# Mutating a nanobody against a Gcp-like protein

The target was a Gcp-like domain-containing protein from Candidatus Levybacteria.

Target sequence: MNRLYIDTRDNKKIVVRLNKDRKIFEAVSVASIQKAQATLPLIEKVLKKAKLEIGNIHEIDIEKGPGSFTGLRVGISIANALSFAGLVRVNGRKIGKIEEPRY

Starting nanobody, numbered sequentially along the chain: EVQLVESGGGLVQPGGSLRLSCAASGRDLNYFIVGWFRQAPGKGRELVASIMDYFKYTYYPDSVEGRFTISRDNAKRMVYLQMNSLRAEDTAVYYCAAFAFGPPNDPTLYWGQGTQVTVSS

Every structure and binding effect described here was computed, not measured.

## Trial 1: S50V, Y54W, Y59H

In the binder's CDR2, Ser50 hydrogen-bonded to the backbone of target Ala85, and Tyr59 lay against target Gly86. Binder Tyr54 covered target Leu40, Pro41 and Glu44, hydrogen-bonding to the last. With S50V, Y54W and Y59H, the design ranked about the same, so the parent sequence was kept.

Both hydrogen bonds disappeared, and His59 found no lasting partner. Val50 still touched target Ala85, and Trp54 target Leu40 and Pro41, suggesting that packing mattered more than those bonds.

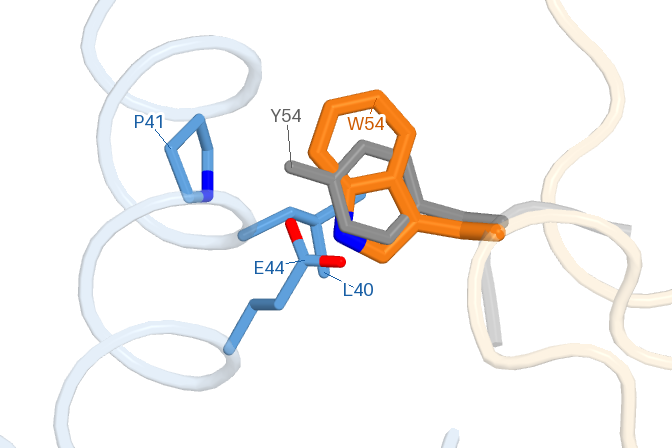
Y54W beside target Leu40, Pro41 and Glu44, with the old side chain gray, the new one orange and target residues blue. The close-ups each come from a single predicted structure, whose polar contacts are dashed; the text counts only contacts that most of the models share.

## Trial 2: Y54K, Y57L

Y54K replaced the ring over target Leu40, Pro41 and Glu44, while Y57L replaced one against target Ile54, Gly55 and Leu87. The predicted effect was strongly negative.

The binder could not be placed reliably, leaving no contacts to interpret. A flexible, charged lysine may have been a poor substitute for a ring, but neither mutation was tested alone.

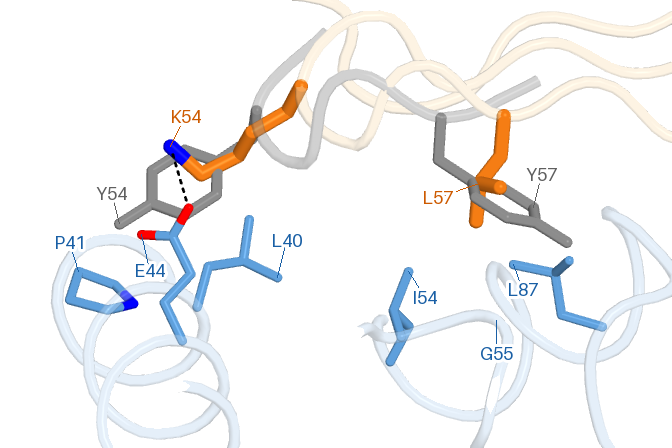
Y54K and Y57L with target Leu40, Pro41, Glu44, Ile54, Gly55 and Leu87.

## Trial 3: D106Y

Asp106, in the binder's CDR3, formed a salt bridge with target Arg73. With D106Y the modelled interface improved, and this design became the parent sequence.

Tyr106 rested against target Arg73 and Ser77, binder Asn105 moved its hydrogen bond to the backbone of target Gln34, and binder Asn30 gained one to target Gln37. Together these changes probably outweighed the lost charge pair.

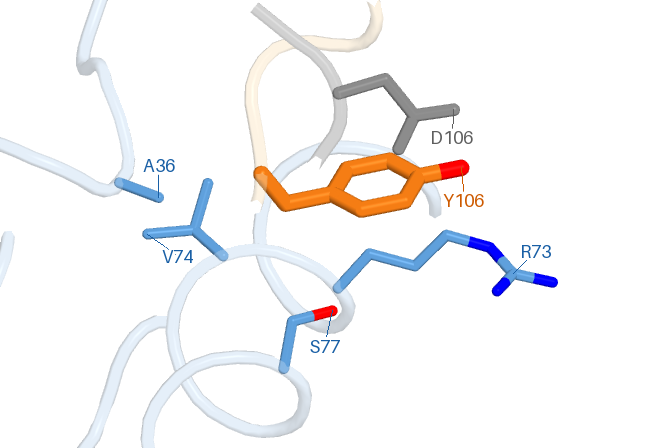
D106Y with target Ala36, Arg73, Val74 and Ser77.

## Trial 4: F101L

F101L shrank a CDR3 side chain that spanned target Ala36, Gln37, Leu40 and Ile78. The design ranked worse and was dropped.

Leu101 only grazed the first three and no longer reached target Ile78. Hydrophobicity alone was apparently insufficient, and the phenyl ring's size and shape seemed to suit the space between these helical segments.

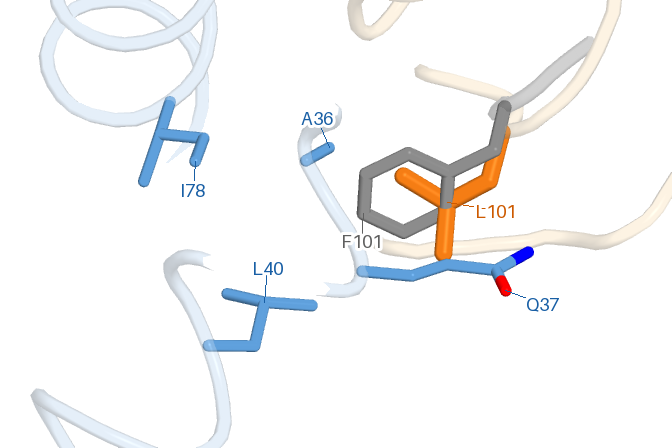
F101L with target Ala36, Gln37, Leu40 and Ile78.

## Trial 5: F99I

Binder Phe99, also in CDR3, touched target Ala81 and Phe84. The predicted effect of F99I was neutral, and the parent sequence stood.

Ile99 kept both partners, so this nonpolar patch seemed not to require an aromatic ring.

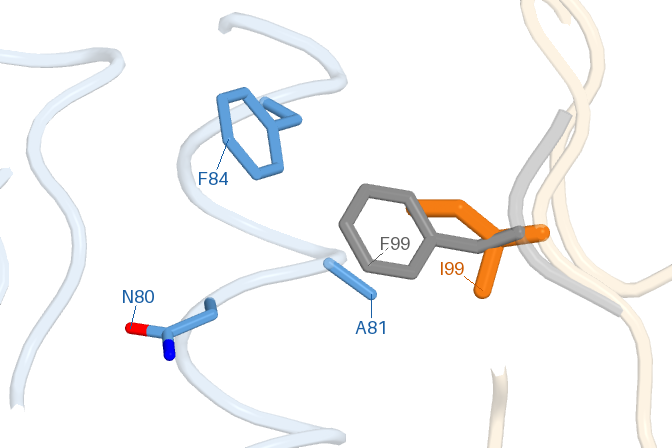
F99I with target Asn80, Ala81 and Phe84.

## Trial 6: F32M

F32M altered the CDR1 residue nestled among target Leu40, Ile78, Ala81 and Leu82. The modelled interface deteriorated sharply.

Met32 made no persistent contact, and binder Asn30 and Asn105 lost their hydrogen bonds to the target. The rigid ring had probably anchored the binder in this hydrophobic patch in a way that flexible methionine could not.

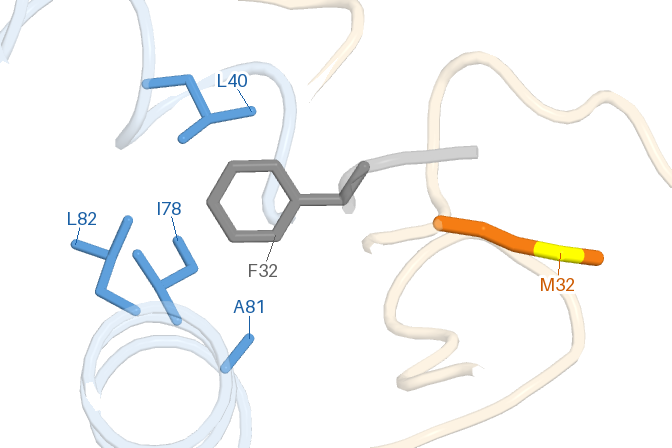
F32M with target Leu40, Ile78, Ala81 and Leu82.

## Trial 7: Y59K

Binder Tyr59 touched only Gly86, in a target loop. Y59K left the ranking essentially unchanged and was not retained.

Lys59 reached both Gly86 and Leu87 of the target, while a few contacts elsewhere slipped. As histidine had also been tolerated, this position appeared to be peripheral.

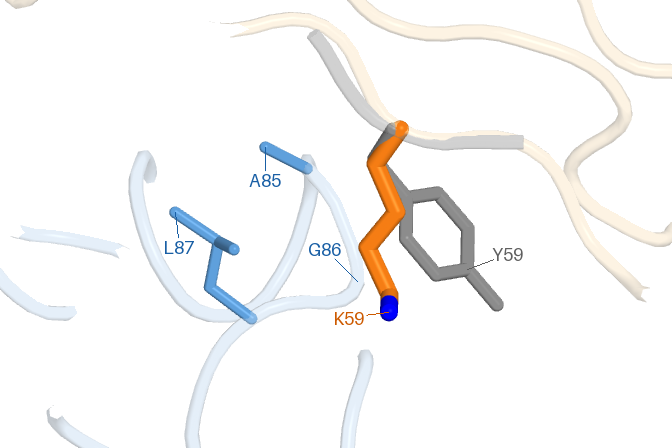
Y59K with target Ala85, Gly86 and Leu87.

## Trial 8: Y57L, F99N

Y57L removed the binder's ring on target Ile54, Gly55 and Leu87, and F99N removed the one on target Ala81 and Phe84. The pair ranked far worse than the parent sequence.

Leu57 kept the same partners, whereas Asn99 lost target Phe84. A small polar amide plausibly suited that hydrophobic patch poorly, although Y57L, present in trial 2 as well, could also have been responsible.

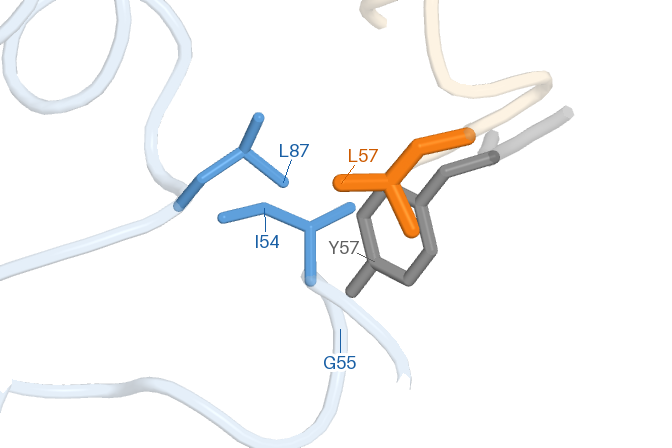
Y57L with target Ile54, Gly55 and Leu87.

## Trial 9: I33P, F101Y

I33P changed a CDR1 residue lying on target Ala81, Leu82 and Ala85. F101Y added a hydroxyl to the ring contacting target Ala36, Gln37, Leu40 and Ile78. Their predicted effect was negative.

Tyr101 hydrogen-bonded to the backbone of target Gln37 but left Leu40 and Ile78. Pro33 exchanged target Leu82 for Phe84, and its neighbour Phe32 lost target Ala81 and Leu82. Either mutation could have loosened the hydrophobic centre.

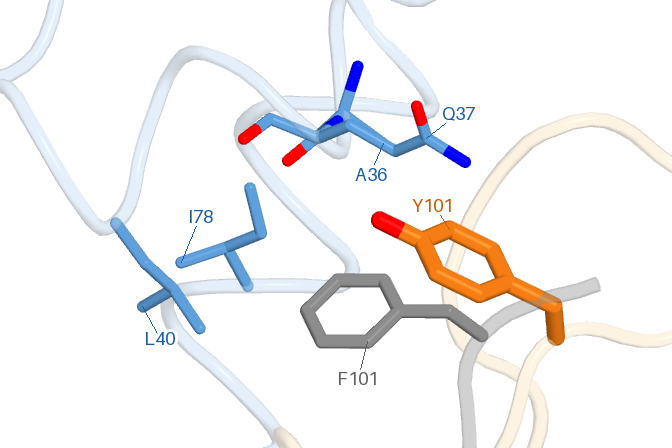
F101Y with target Ala36, Gln37, Leu40 and Ile78.

## Trial 10: F101R, Y106F

F101R put a charge into the largely nonpolar site by target Leu40 and Ile78, and Y106F took the hydroxyl from the ring on target Arg73 and Ser77. The modelled interface deteriorated greatly.

Arg101 retained only target Gln37, and Phe106 only target Arg73. Lost packing at binder position 101 was a likely cause, as with leucine and tyrosine, but the share of Y106F was unknown.

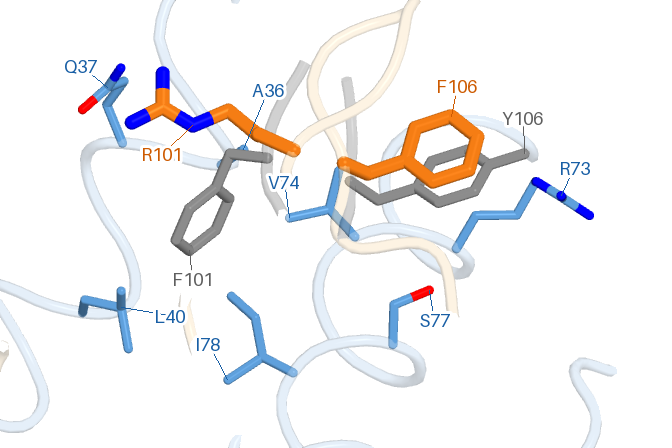
F101R and Y106F with target Ala36, Gln37, Leu40, Arg73, Ser77 and Ile78.

## Trial 11: M52V, Y54F, P107L

M52V shortened a CDR2 side chain on target Ile54 and Leu82, and Y54F removed the hydroxyl by target Glu44. P107L replaced a CDR3 proline on target Ser77 and Ile78. The combination ranked better and became the parent sequence.

Val52 touched target Leu82 and Leu87, while Phe54 kept target Leu40, Pro41 and Glu44 without the hydrogen bond. Leu107 preserved proline's contacts and added a hydrogen bond from its backbone to target Ser77, perhaps using the amide hydrogen that proline lacks. No single mutation could be credited.

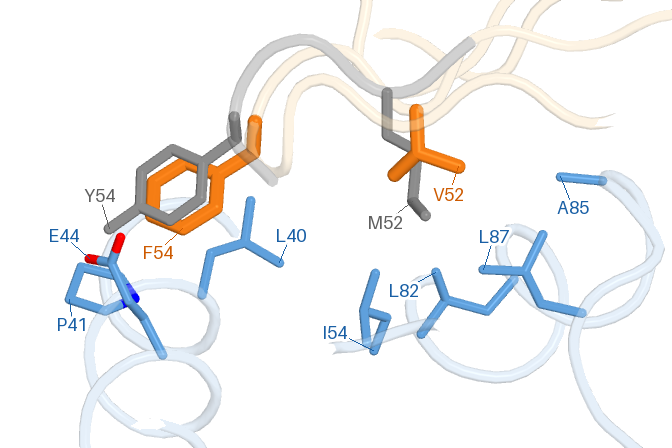
M52V and Y54F with target Leu40, Pro41, Glu44, Ile54, Leu82 and Leu87.

## Trial 12: F54L

F54L placed a branched aliphatic side chain where the binder's ring met target Leu40, Pro41 and Glu44. A large negative effect was predicted.

Leu54 kept target Leu40 and Glu44 but lost Pro41. Tyrosine, tryptophan and phenylalanine had all been able to reach that proline, suggesting that a broad aromatic face suited this helix surface.

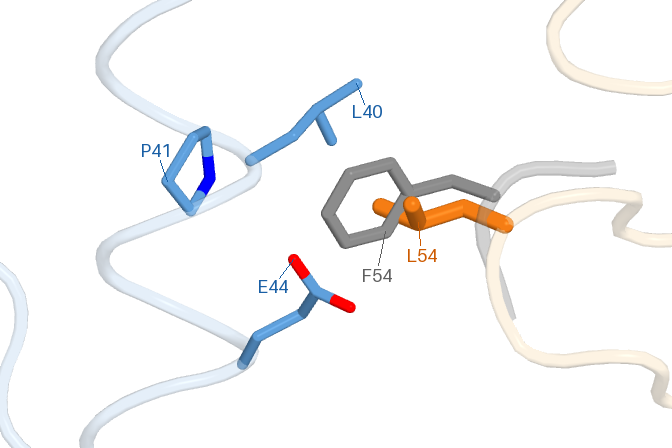
F54L with target Leu40, Pro41 and Glu44.

## Trial 13: S50W, A97Y, F99Y

S50W enlarged the binder residue hydrogen-bonded to target Ala85. In CDR3, A97Y enlarged one touching target Phe84, and F99Y one touching target Asn80, Ala81 and Phe84. The modelled interface neither improved nor deteriorated appreciably, and the parent sequence remained.

Trp50 lay on target Ala85 and Leu87, Tyr97 on target Phe84, and Tyr99 on target Ala81 and Phe84. Binder Val52 and Tyr57 lost target Leu87, so the extra bulk may merely have redistributed the packing.

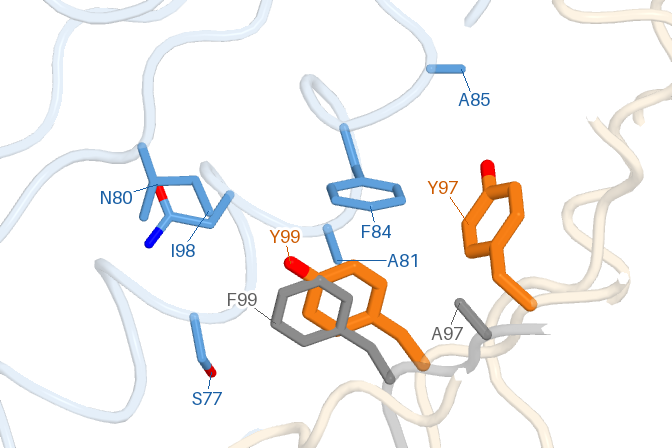
A97Y and F99Y with target Ser77, Asn80, Ala81, Phe84, Ala85 and Ile98.

## Trial 14: Y57H

Binder Tyr57 rested on target Ile54, Gly55 and Leu87. Y57H ranked about level with the parent sequence and was not carried forward.

His57 held target Ile54 and Leu87, so a smaller, more polar ring was apparently sufficient.

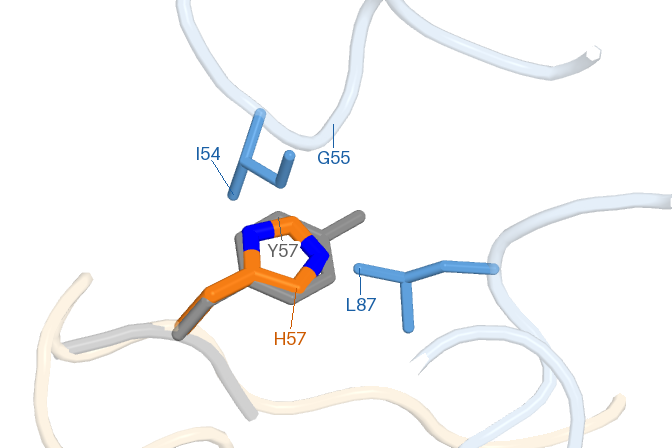
Y57H with target Ile54, Gly55 and Leu87.

## Trial 15: V52F, F99L, Y106F

V52F added bulk against target Leu82 and Leu87, and F99L replaced the ring on target Asn80, Ala81 and Phe84. Y106F altered the ring by then touching target Thr70, Arg73 and Val74. The design ranked much worse.

Phe52 added target Leu40, Leu99 kept target Ala81 and Phe84, and Phe106 kept its partners, which did little to explain the drop. Binder Phe32 and Ile33 both lost target Leu82, however, hinting that Phe52 crowded CDR1.

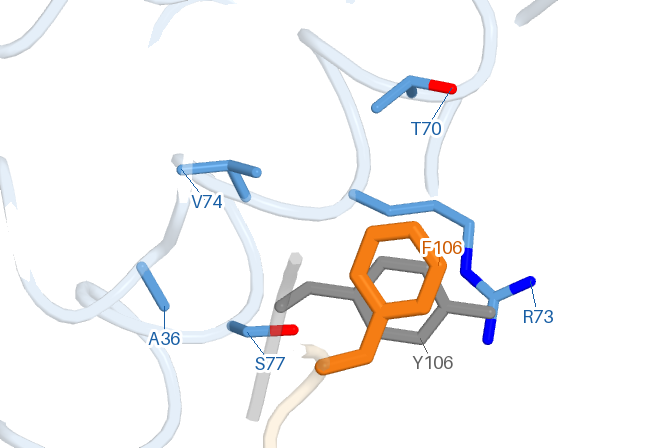
Y106F with target Ala36, Thr70, Arg73, Val74 and Ser77.

## Trial 16: F99L, Y106D

F99L again replaced the ring on target Asn80, Ala81 and Phe84, while Y106D restored aspartate where tyrosine touched target Thr70, Arg73 and Val74. The predicted effect was positive, and both mutations were kept.

Leu99 held target Ala81 and Phe84. Instead of re-forming its salt bridge, Asp106 met target Lys35 and Ala36 and hydrogen-bonded to the latter's backbone. Binder Asn30 regained target Gln37, and binder Phe32 regained target Ile78. Aspartate's role probably depended on the surrounding loop, which now contained Leu107, though its effect was not separated from that of F99L.

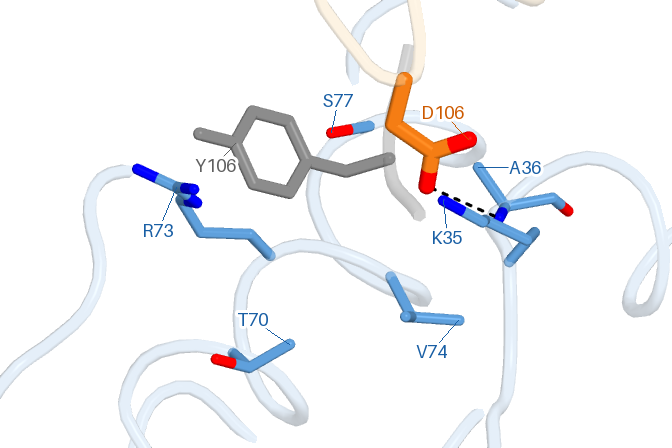
Y106D with target Lys35, Ala36, Thr70, Arg73, Val74 and Ser77.

## The final design and the target's preferences

The trial 16 design was the best overall and ranked far better than the start, from which it differed by M52V, Y54F, F99L and P107L.

Final sequence: EVQLVESGGGLVQPGGSLRLSCAASGRDLNYFIVGWFRQAPGKGRELVASIVDFFKYTYYPDSVEGRFTISRDNAKRMVYLQMNSLRAEDTAVYYCAALAFGPPNDLTLYWGQGTQVTVSS

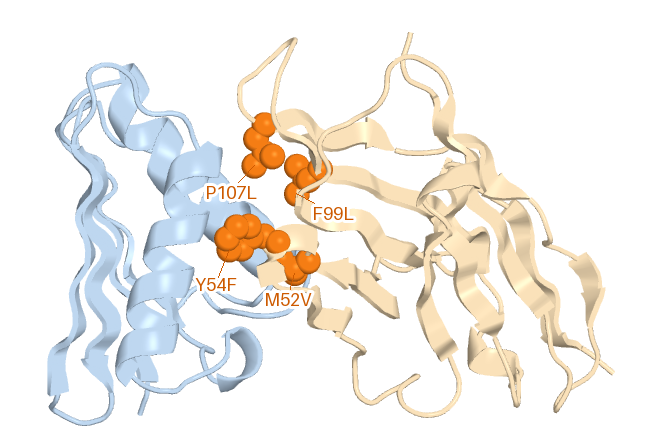
The final complex, with the target pale blue, the binder pale orange and side chains that differ from the start as orange spheres.

The predictions favored hydrophobic coverage of the target's helices, carried by three binder rings: Phe32 among target Leu40, Ile78, Ala81 and Leu82; Phe101 between target Ala36 and Ile78; and an aromatic residue at position 54 over target Pro41. Replacing any one with the nonaromatic hydrophobic residue tested there was unfavorable.

Around these, the predictions favored a sizeable hydrophobic side chain, aromatic or not, at binder position 99 against target Phe84, and accepted tyrosine or histidine at 57. Binder Val52 and Leu107 were favored in combination with Phe54. Binder positions 50 and 59 were permissive, while the choice of tyrosine or aspartate at 106 appeared to depend on context.

Binder Pro33, Phe52, Lys54, Leu57, Asn99, Tyr101, Arg101 and Phe106 occurred only in combinations that ranked worse, making them choices to avoid, though none was individually shown to be at fault. Overall, the predictions favored preserving the central aromatic packing over keeping any particular hydrogen bond or salt bridge.